# A nanobody against a phage tail tube assembly chaperone

Target, from the *Jeotgalibaca porci* chaperone: MADTIKISLQKELGIKKDFEIKTSNRNIMKVTEMQLKMAQAEDTEGKTGIEIMKMSLEAIKANVDFLTDIFKLNKEQVGRLEDMDTTETTILVNRVFMRLMGNTDEEVEAIFAEPVEDGEEVGKE

Starting nanobody: EVQLQASGGGLVQPGGSLRLSCAASGIISRILAMSWYRQAPGKQREVVATINRKGVINYQDSVEGRFTISRDMAKNTVYLQMNSLKPEDTAVYFCNAIKLGRFMGYYWGQGTQVTVSS

Modelled complex:
Amino acid sequence: MADTIKISLQKELGIKKDFEIKTSNRNIMKVTEMQLKMAQAEDTEGKTGIEIMKMSLEAIKANVDFLTDIFKLNKEQVGRLEDMDTTETTILVNRVFMRLMGNTDEEVEAIFAEPVEDGEEVGKE
Amino acid sequence: EVQLQASGGGLVQPGGSLRLSCAASGIISRILAMSWYRQAPGKQREVVATINRKGVINYQDSVEGRFTISRDMAKNTVYLQMNSLKPEDTAVYFCNAIKLGRFMGYYWGQGTQVTVSS
């Protein structure tokens, strides 16, 4: 039986309850597809402006659809999700991925909570 | 984009040691963390060790005390020193980077096979 992880959406959507997400093959496949789609959307080499816009729209829609499905959000909550910026939704998808892959909540918060300046990289200190 | 090259796998007897390397190249700005993951046959890929941009390190419980992640800032390389290897450590090991971009995601290197045979 797949273990569960707990994820809070209070910061993002104002929802006070914690969500329990199974570390199932189904959920791993879903989040992996999202990571692939995001990586493809970052790749603009050789693309026209229209192609880039279409890829960006599809990535944004996919983020919303994935988060709606994995958290079983109702229509009002989806509306709040659609009011978030793309960086916020992308971070949330990655938080789900990291948690499903065994990273602790504290590690994930530390990675995404800190300011990132241009030129920062792993090992710079 | 960022490119990751993992190496150092091999065949070793139980109790042995291996050192994995993962060199990052290309557009390496805004990397938030680098990690080692592993995937045994028929199992899900799982995190083994992570070092974030501030040098904070986390390990999976089953490897803590036996594995050490480290980095060489000048070479943009992270290492995984694996000591006291056990048959259950047998897996393909992947290095990973989390990079901040428009659509942030995980970036993966090709895997390197580690086999611990009894």

The site spanned several target helices and an acidic C-terminal tail. The nanobody's CDR3 loop lay against the helices, CDR1 and CDR2 met the last helix and tail, and the framework touched the region around target Met101. All structures and binding changes here were computed, not measured. Numbering is sequential along each chain, rather than following an antibody scheme.

Each candidate carried substitutions in the baseline, the best nanobody up to that point.

## CDR3 and the helical face

The first candidate, with valine in place of Met104 and phenylalanine in place of Tyr106, was predicted to bind better and became the baseline. Val104 kept methionine's contacts with target Thr90, Ile91, Asn94 and Phe112, and added a backbone hydrogen bond to Thr90. Phe106 still lay against target Phe97 and Met98, and also reached Gln35 and Asn94. A compact side chain and a less polar ring plausibly suited this largely hydrophobic surface, though their contributions could not be separated.

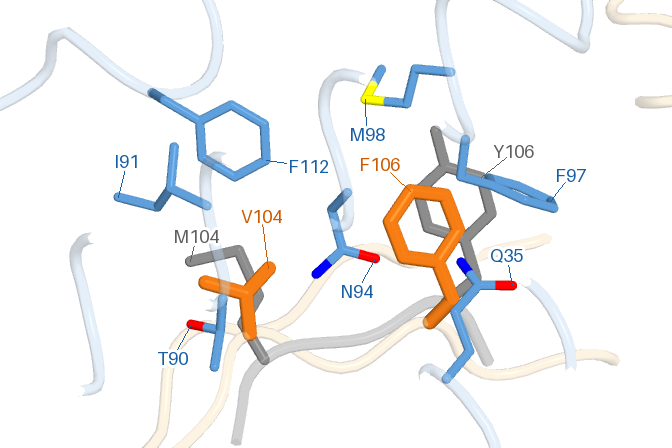
Valine in place of Met104 and phenylalanine in place of Tyr106 near target Thr90, Asn94 and Phe97, with old side chains gray, new ones orange and target residues blue. Dashes in these pictures mark polar contacts in a single prediction; the discussion ignores those that don't recur across predictions.

Isoleucine in place of Arg53 in CDR2, lysine in place of Phe103 and tyrosine in place of Val104 gave far worse predicted binding. No reliable pose emerged. Phe103 had nestled among target Met38, Ala41, Ala59 and Ile60, so burying a charge there was probably costly. Tyrosine may also have crowded valine's space, and isoleucine could not offer arginine's charge to target Glu114.

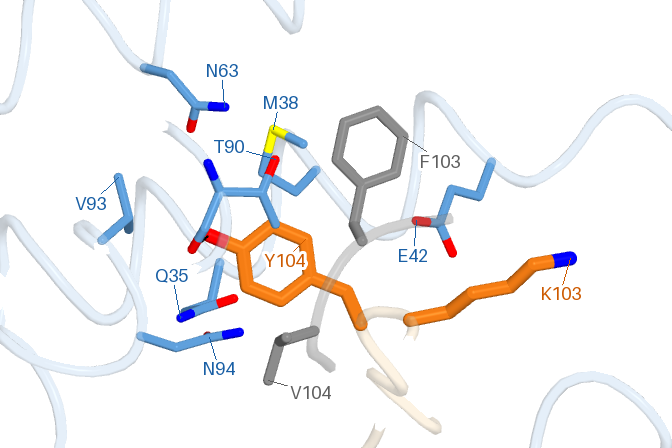
Lysine in place of Phe103 and tyrosine in place of Val104, near target Met38, Glu42 and Asn94.

A candidate with leucine in place of Asn58, valine in place of Leu100 and leucine in place of Phe106 was predicted to bind far worse. It could not be placed with confidence, leaving only the old contacts as clues. Asn58 had touched target Glu107 and Leu100 had merely grazed the target, making the loss of the well-packed Phe106 ring a reasonable suspect.

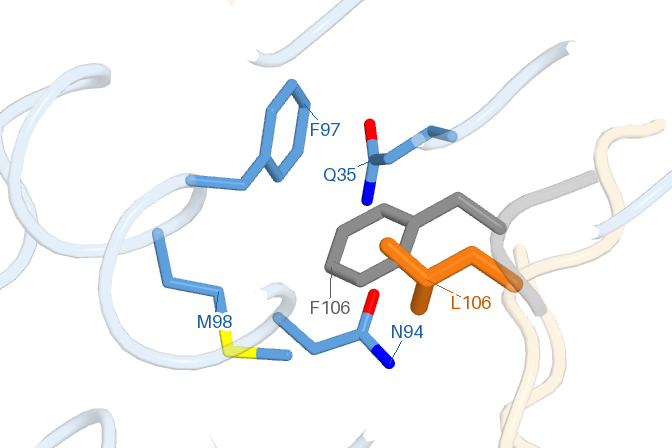
Leucine in place of Phe106, near target Phe97 and Met98.

With phenylalanine in place of Asn58 and tyrosine in place of Phe103, predicted binding was about the same, and the baseline stayed. Phe58 extended its packing from target Glu107 to Ala110. Tyr103 gained a hydrogen bond to target Ser56 but lost contact with Ala59 and Ile60, so gains and losses may have cancelled.

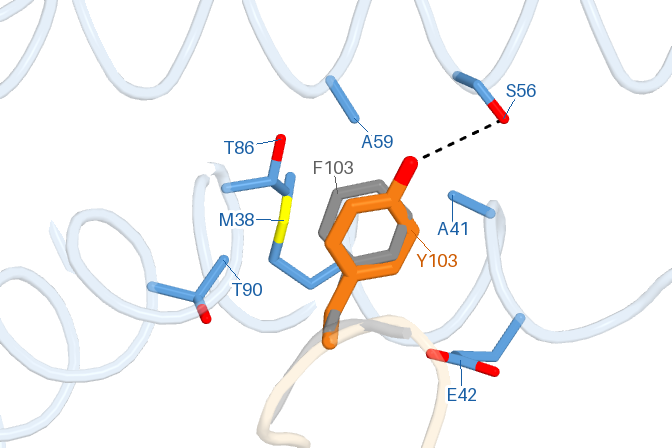
Tyrosine in place of Phe103, near target Glu42, Ser56 and Ala59.

Leucine in place of Ile98 and lysine in place of Phe106 made predicted binding far worse, with no dependable pose. Both original residues had rested on target Met98. Leucine preserved hydrophobic character, whereas lysine would have brought charge to a nonpolar patch, the likelier source of trouble.

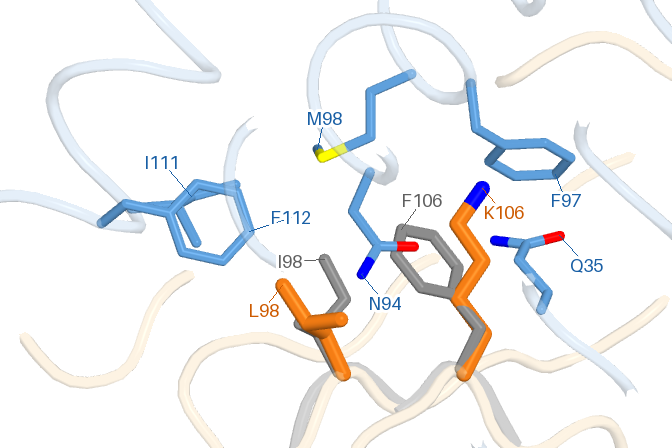
Lysine in place of Phe106 and leucine in place of Ile98, laid onto the baseline pose near target Phe97, Met98 and Phe112.

The nanobody with alanine in place of Leu100 and valine in place of Phe106 was predicted to bind worse. Its pose shifted, Ala100 made no lasting contact, and Val106 reached only target Gln35, losing Asn94, Phe97 and Met98. This suggested that hydrophobicity alone was insufficient at position 106, where the reach of a ring seemed useful.

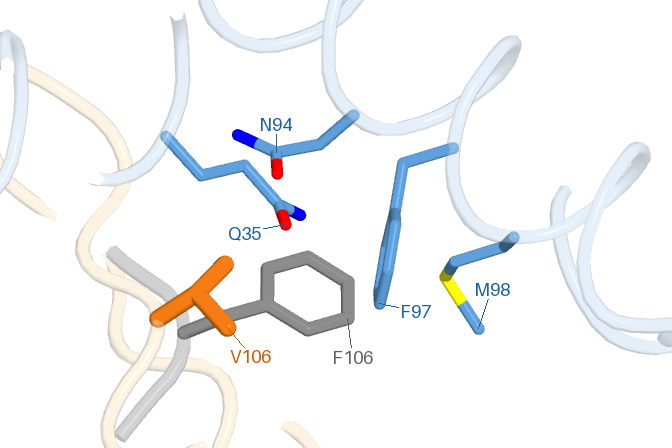
Valine in place of Phe106, near target Gln35, Phe97 and Met98.

## CDR2 and the flanks of CDR3

Aspartate in place of Asn52 and alanine in place of Tyr107 left predicted binding essentially unchanged, and neither was kept. Asn52 had only brushed target Ala110 and Ile111, as Tyr107 had target Glu42. Aspartate remained peripheral and alanine lost touch, so there was probably little at stake.

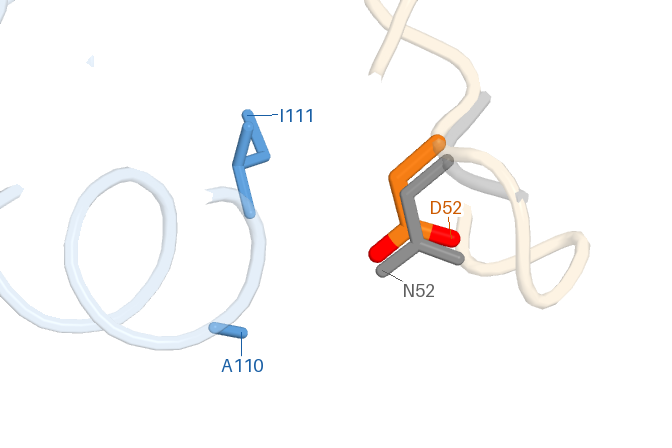
Aspartate in place of Asn52, near target Ala110 and Ile111.

Glutamine in place of Leu100, tyrosine in place of Phe103 and valine in place of Gly105 produced a candidate predicted to bind better, which became the baseline. Gln100 hydrogen-bonded to the backbone of target Val116, something leucine's side chain could not do. Val105 packed against target Ala39 and Glu42, where glycine had made no stable contact. Tyr103 kept the backbone hydrogen bond to target Glu42; its earlier appearance in a neutral candidate suggested that the other two mattered more.

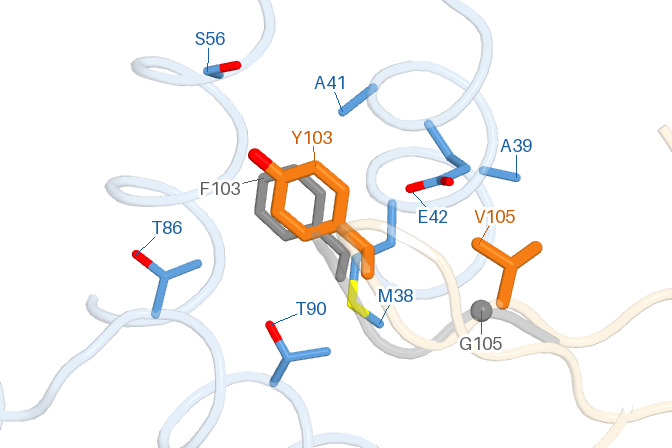
Tyrosine in place of Phe103 and valine in place of Gly105, near target Ala39, Ala41 and Glu42.

Next came phenylalanine in place of Asn58 and leucine in place of Ile98. The pair was predicted to bind better and was carried forward. Phe58 spread across target Glu106, Glu107 and Ala110, a reminder that rings can pack against the carbon stems of charged residues. Position 98 traded target Met98 for Phe112, and binder Thr50 gained a hydrogen bond to target Glu107. Both substitutions had appeared in discarded candidates, so their companions and background probably mattered.

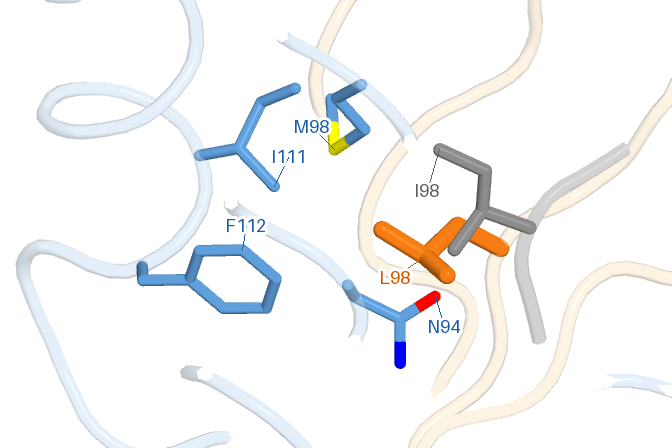
Leucine in place of Ile98, near target Met98 and Phe112.

## Around target Glu114 and Glu42

Tyrosine in place of Lys54 in CDR2, with leucine in place of Gly101 in CDR3, gave far worse predicted binding. A salt bridge to target Glu114 gave way to a hydrogen bond and packing, while position 101 still only skimmed target Glu42. The pose shifted, and binder Arg30 and Leu32 lost target Val116. The local contacts did not explain so large a drop; perhaps the loop needed glycine's flexibility.

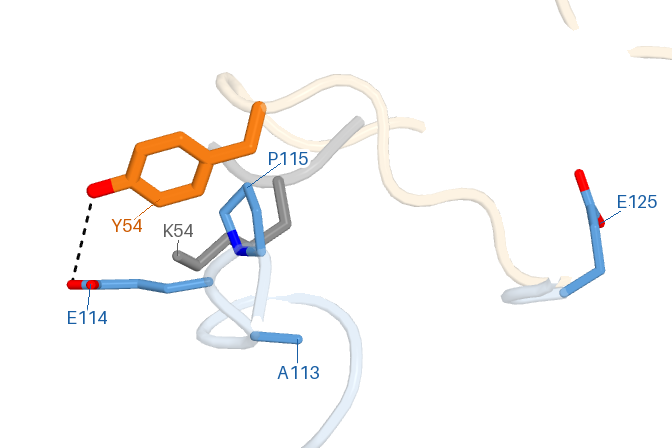
Tyrosine in place of Lys54, near target Glu114 and Pro115.

A candidate with arginine in place of both Lys54 and Lys99 was predicted to bind about as well as the baseline, which stood. Arg54 exchanged the salt bridge to target Glu114 for a hydrogen bond to its backbone, while Arg99 formed a new salt bridge with target Glu42. Exposed ion pairs often yield little because water competes for both partners.

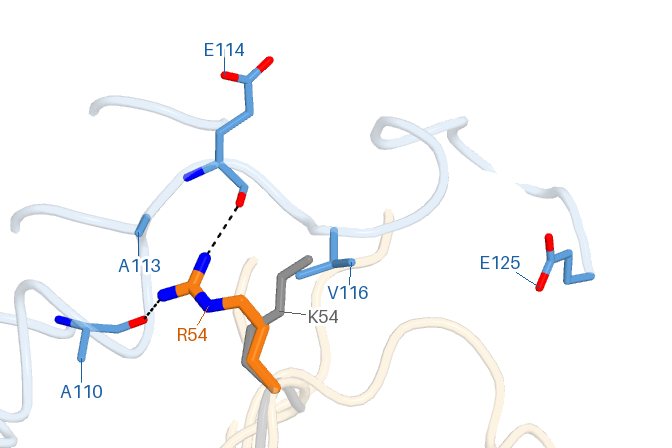
Arginine in place of Lys54, near target Glu114.

With glycine in place of Arg102, leucine in place of Tyr103 and threonine in place of Tyr107, the nanobody was predicted to bind far worse. Gly102 lost arginine's hydrogen bonds to target Ala41, Glu42 and Ser56. Leu103 no longer reached target Ala41, Ser56, Ala59 or Thr86. Position 107 had little contact to lose, so the stripped CDR3 tip was the probable cause.

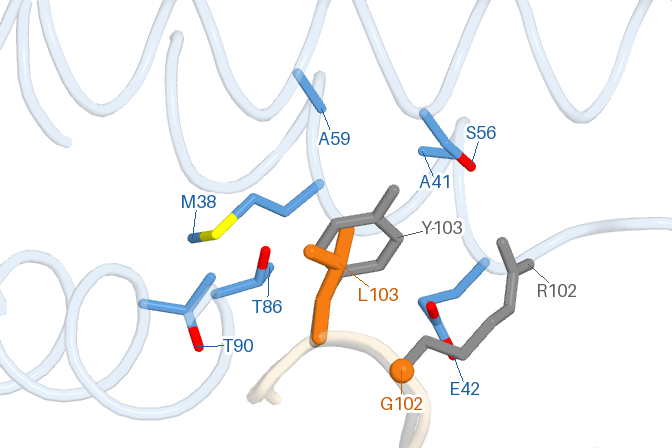
Glycine in place of Arg102 and leucine in place of Tyr103, near target Ala41, Glu42 and Ser56.

Histidine in place of Ser29 in CDR1, asparagine in place of Thr50 and tyrosine in place of Arg102 led to far worse predicted binding. Ser29 had been marginal, but Thr50 had hydrogen-bonded to target Glu107, and a rigid ring at 102 may have fitted poorly beside target Ala41 and Glu42. Without a trustworthy pose, the cause remained open.

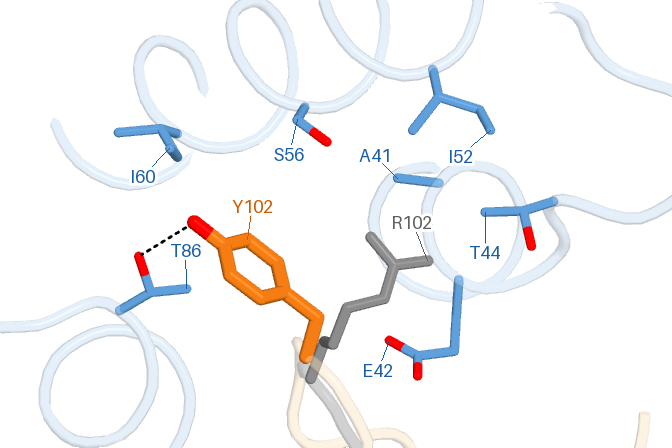
Tyrosine in place of Arg102, near target Ala41, Glu42 and Ser56.

## The last helix and the acidic tail

A candidate carrying tyrosine in place of Leu32, threonine in place of Asn52 and glutamate in place of Val56 was predicted to bind better and became the baseline. In CDR1, Tyr32 retained target Ile111, Phe112 and Val116. In CDR2, Thr52 and the unchanged Thr50 now packed against target Ile111, while Glu56 scarcely reached Ala110. Closer packing around Ile111 was a plausible explanation, though no substitution was tested alone.

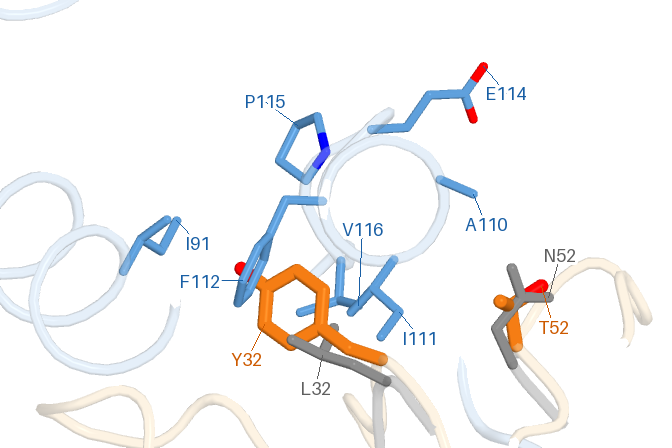
Tyrosine in place of Leu32 and threonine in place of Asn52, near target Ile111, Phe112 and Val116.

Lysine in place of Arg53, tyrosine in place of Lys54 and isoleucine in place of Arg102 made little difference to predicted binding and were not kept. Salt bridges to target Glu114 and Glu120 disappeared, but Lys53 hydrogen-bonded to the backbone of target Pro115 and Tyr54 lay against Glu114. Ile102 preserved both packing and the backbone hydrogen bond with target Glu42. Tolerance of Tyr54 here cast further suspicion on Leu101 in their earlier pairing.

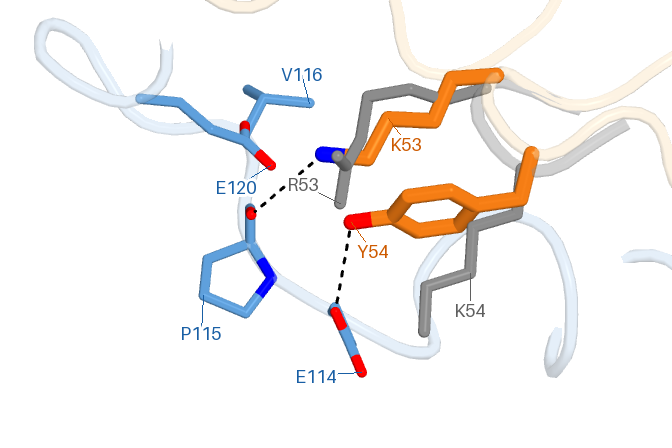
Lysine in place of Arg53 and tyrosine in place of Lys54, near target Glu114, Pro115 and Glu120.

With glycine in place of both Ser29 and Phe58, and histidine in place of Tyr103, predicted binding was far worse. Ser29 had offered little contact, but Gly58 gave up the ring's packing on the last helix, and binder Thr50 lost target Glu107 and Ile111. His103 added a hydrogen bond to target Glu42 yet lost Ala41, Ser56 and Ala59. Shrinking two packed side chains together probably accounted for the drop.

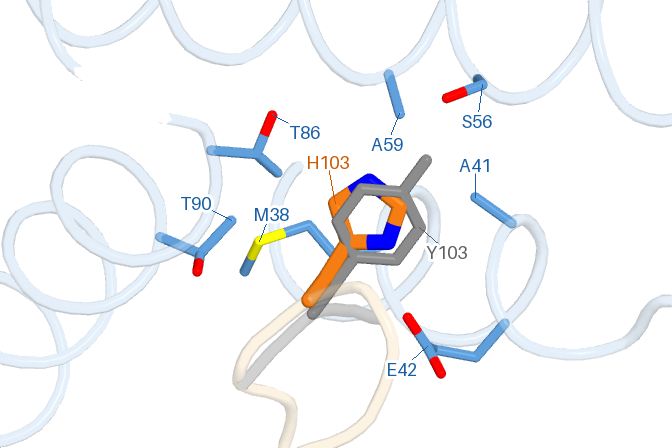
Histidine in place of Tyr103, near target Glu42, Ser56 and Ala59.

The candidate with leucine in place of Tyr32, leucine in place of Ile57 and glutamate in place of Gln100 was predicted to bind worse. Leu32 held only target Phe112, and position 57 remained out of contact. Glu100 lost glutamine's hydrogen bond to target Thr87 and its packing against Val116, while binder Arg30 lost its salt bridge to target Asp118. The added negative charge may have repelled the acidic tail.

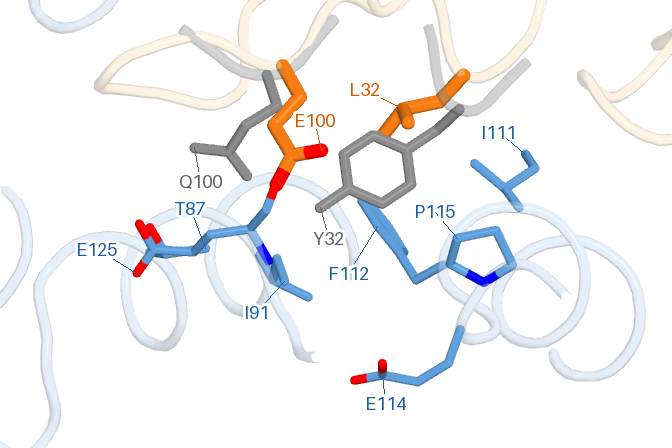
Leucine in place of Tyr32 and glutamate in place of Gln100, near target Thr87, Ile111 and Phe112.

## The whole interface

The best design was the baseline that introduced Tyr32, Thr52 and Glu56, and it also carried Phe58, Leu98, Gln100, Tyr103, Val104, Val105 and Phe106. It was predicted to bind far better than the starting nanobody, with a confidently modelled interface.

Its sequence: EVQLQASGGGLVQPGGSLRLSCAASGIISRIYAMSWYRQAPGKQREVVATITRKGEIFYQDSVEGRFTISRDMAKNTVYLQMNSLKPEDTAVYFCNALKQGRYVVFYWGQGTQVTVSS

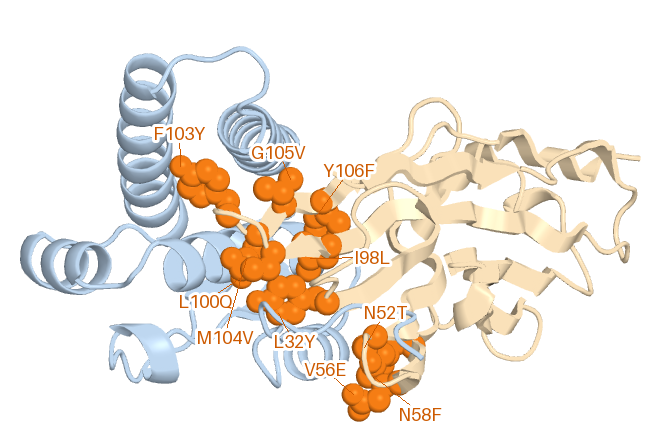
The final complex, with the target pale blue, the binder pale orange and side chains that differ from the start as orange spheres.

The predictions favored a CDR3 that covered the target's helices: phenylalanine or tyrosine at binder position 103, compact hydrophobic residues at 98, 104 and 105, and phenylalanine at 106 against target Phe97 and Met98. Along the last helix and tail, they favored rings at binder positions 32 and 58, threonines at 50 and 52, and a neutral hydrogen-bonding side chain at 100. Salt bridges from positions 53 and 54 appeared replaceable.

Because substitutions always came in groups, each preference remained an inference. With that caution, the predictions argued against charged or smaller residues at binder positions 103 and 106, bulk at 101 or 104, glycine at 58 or 102, and negative charge at 100.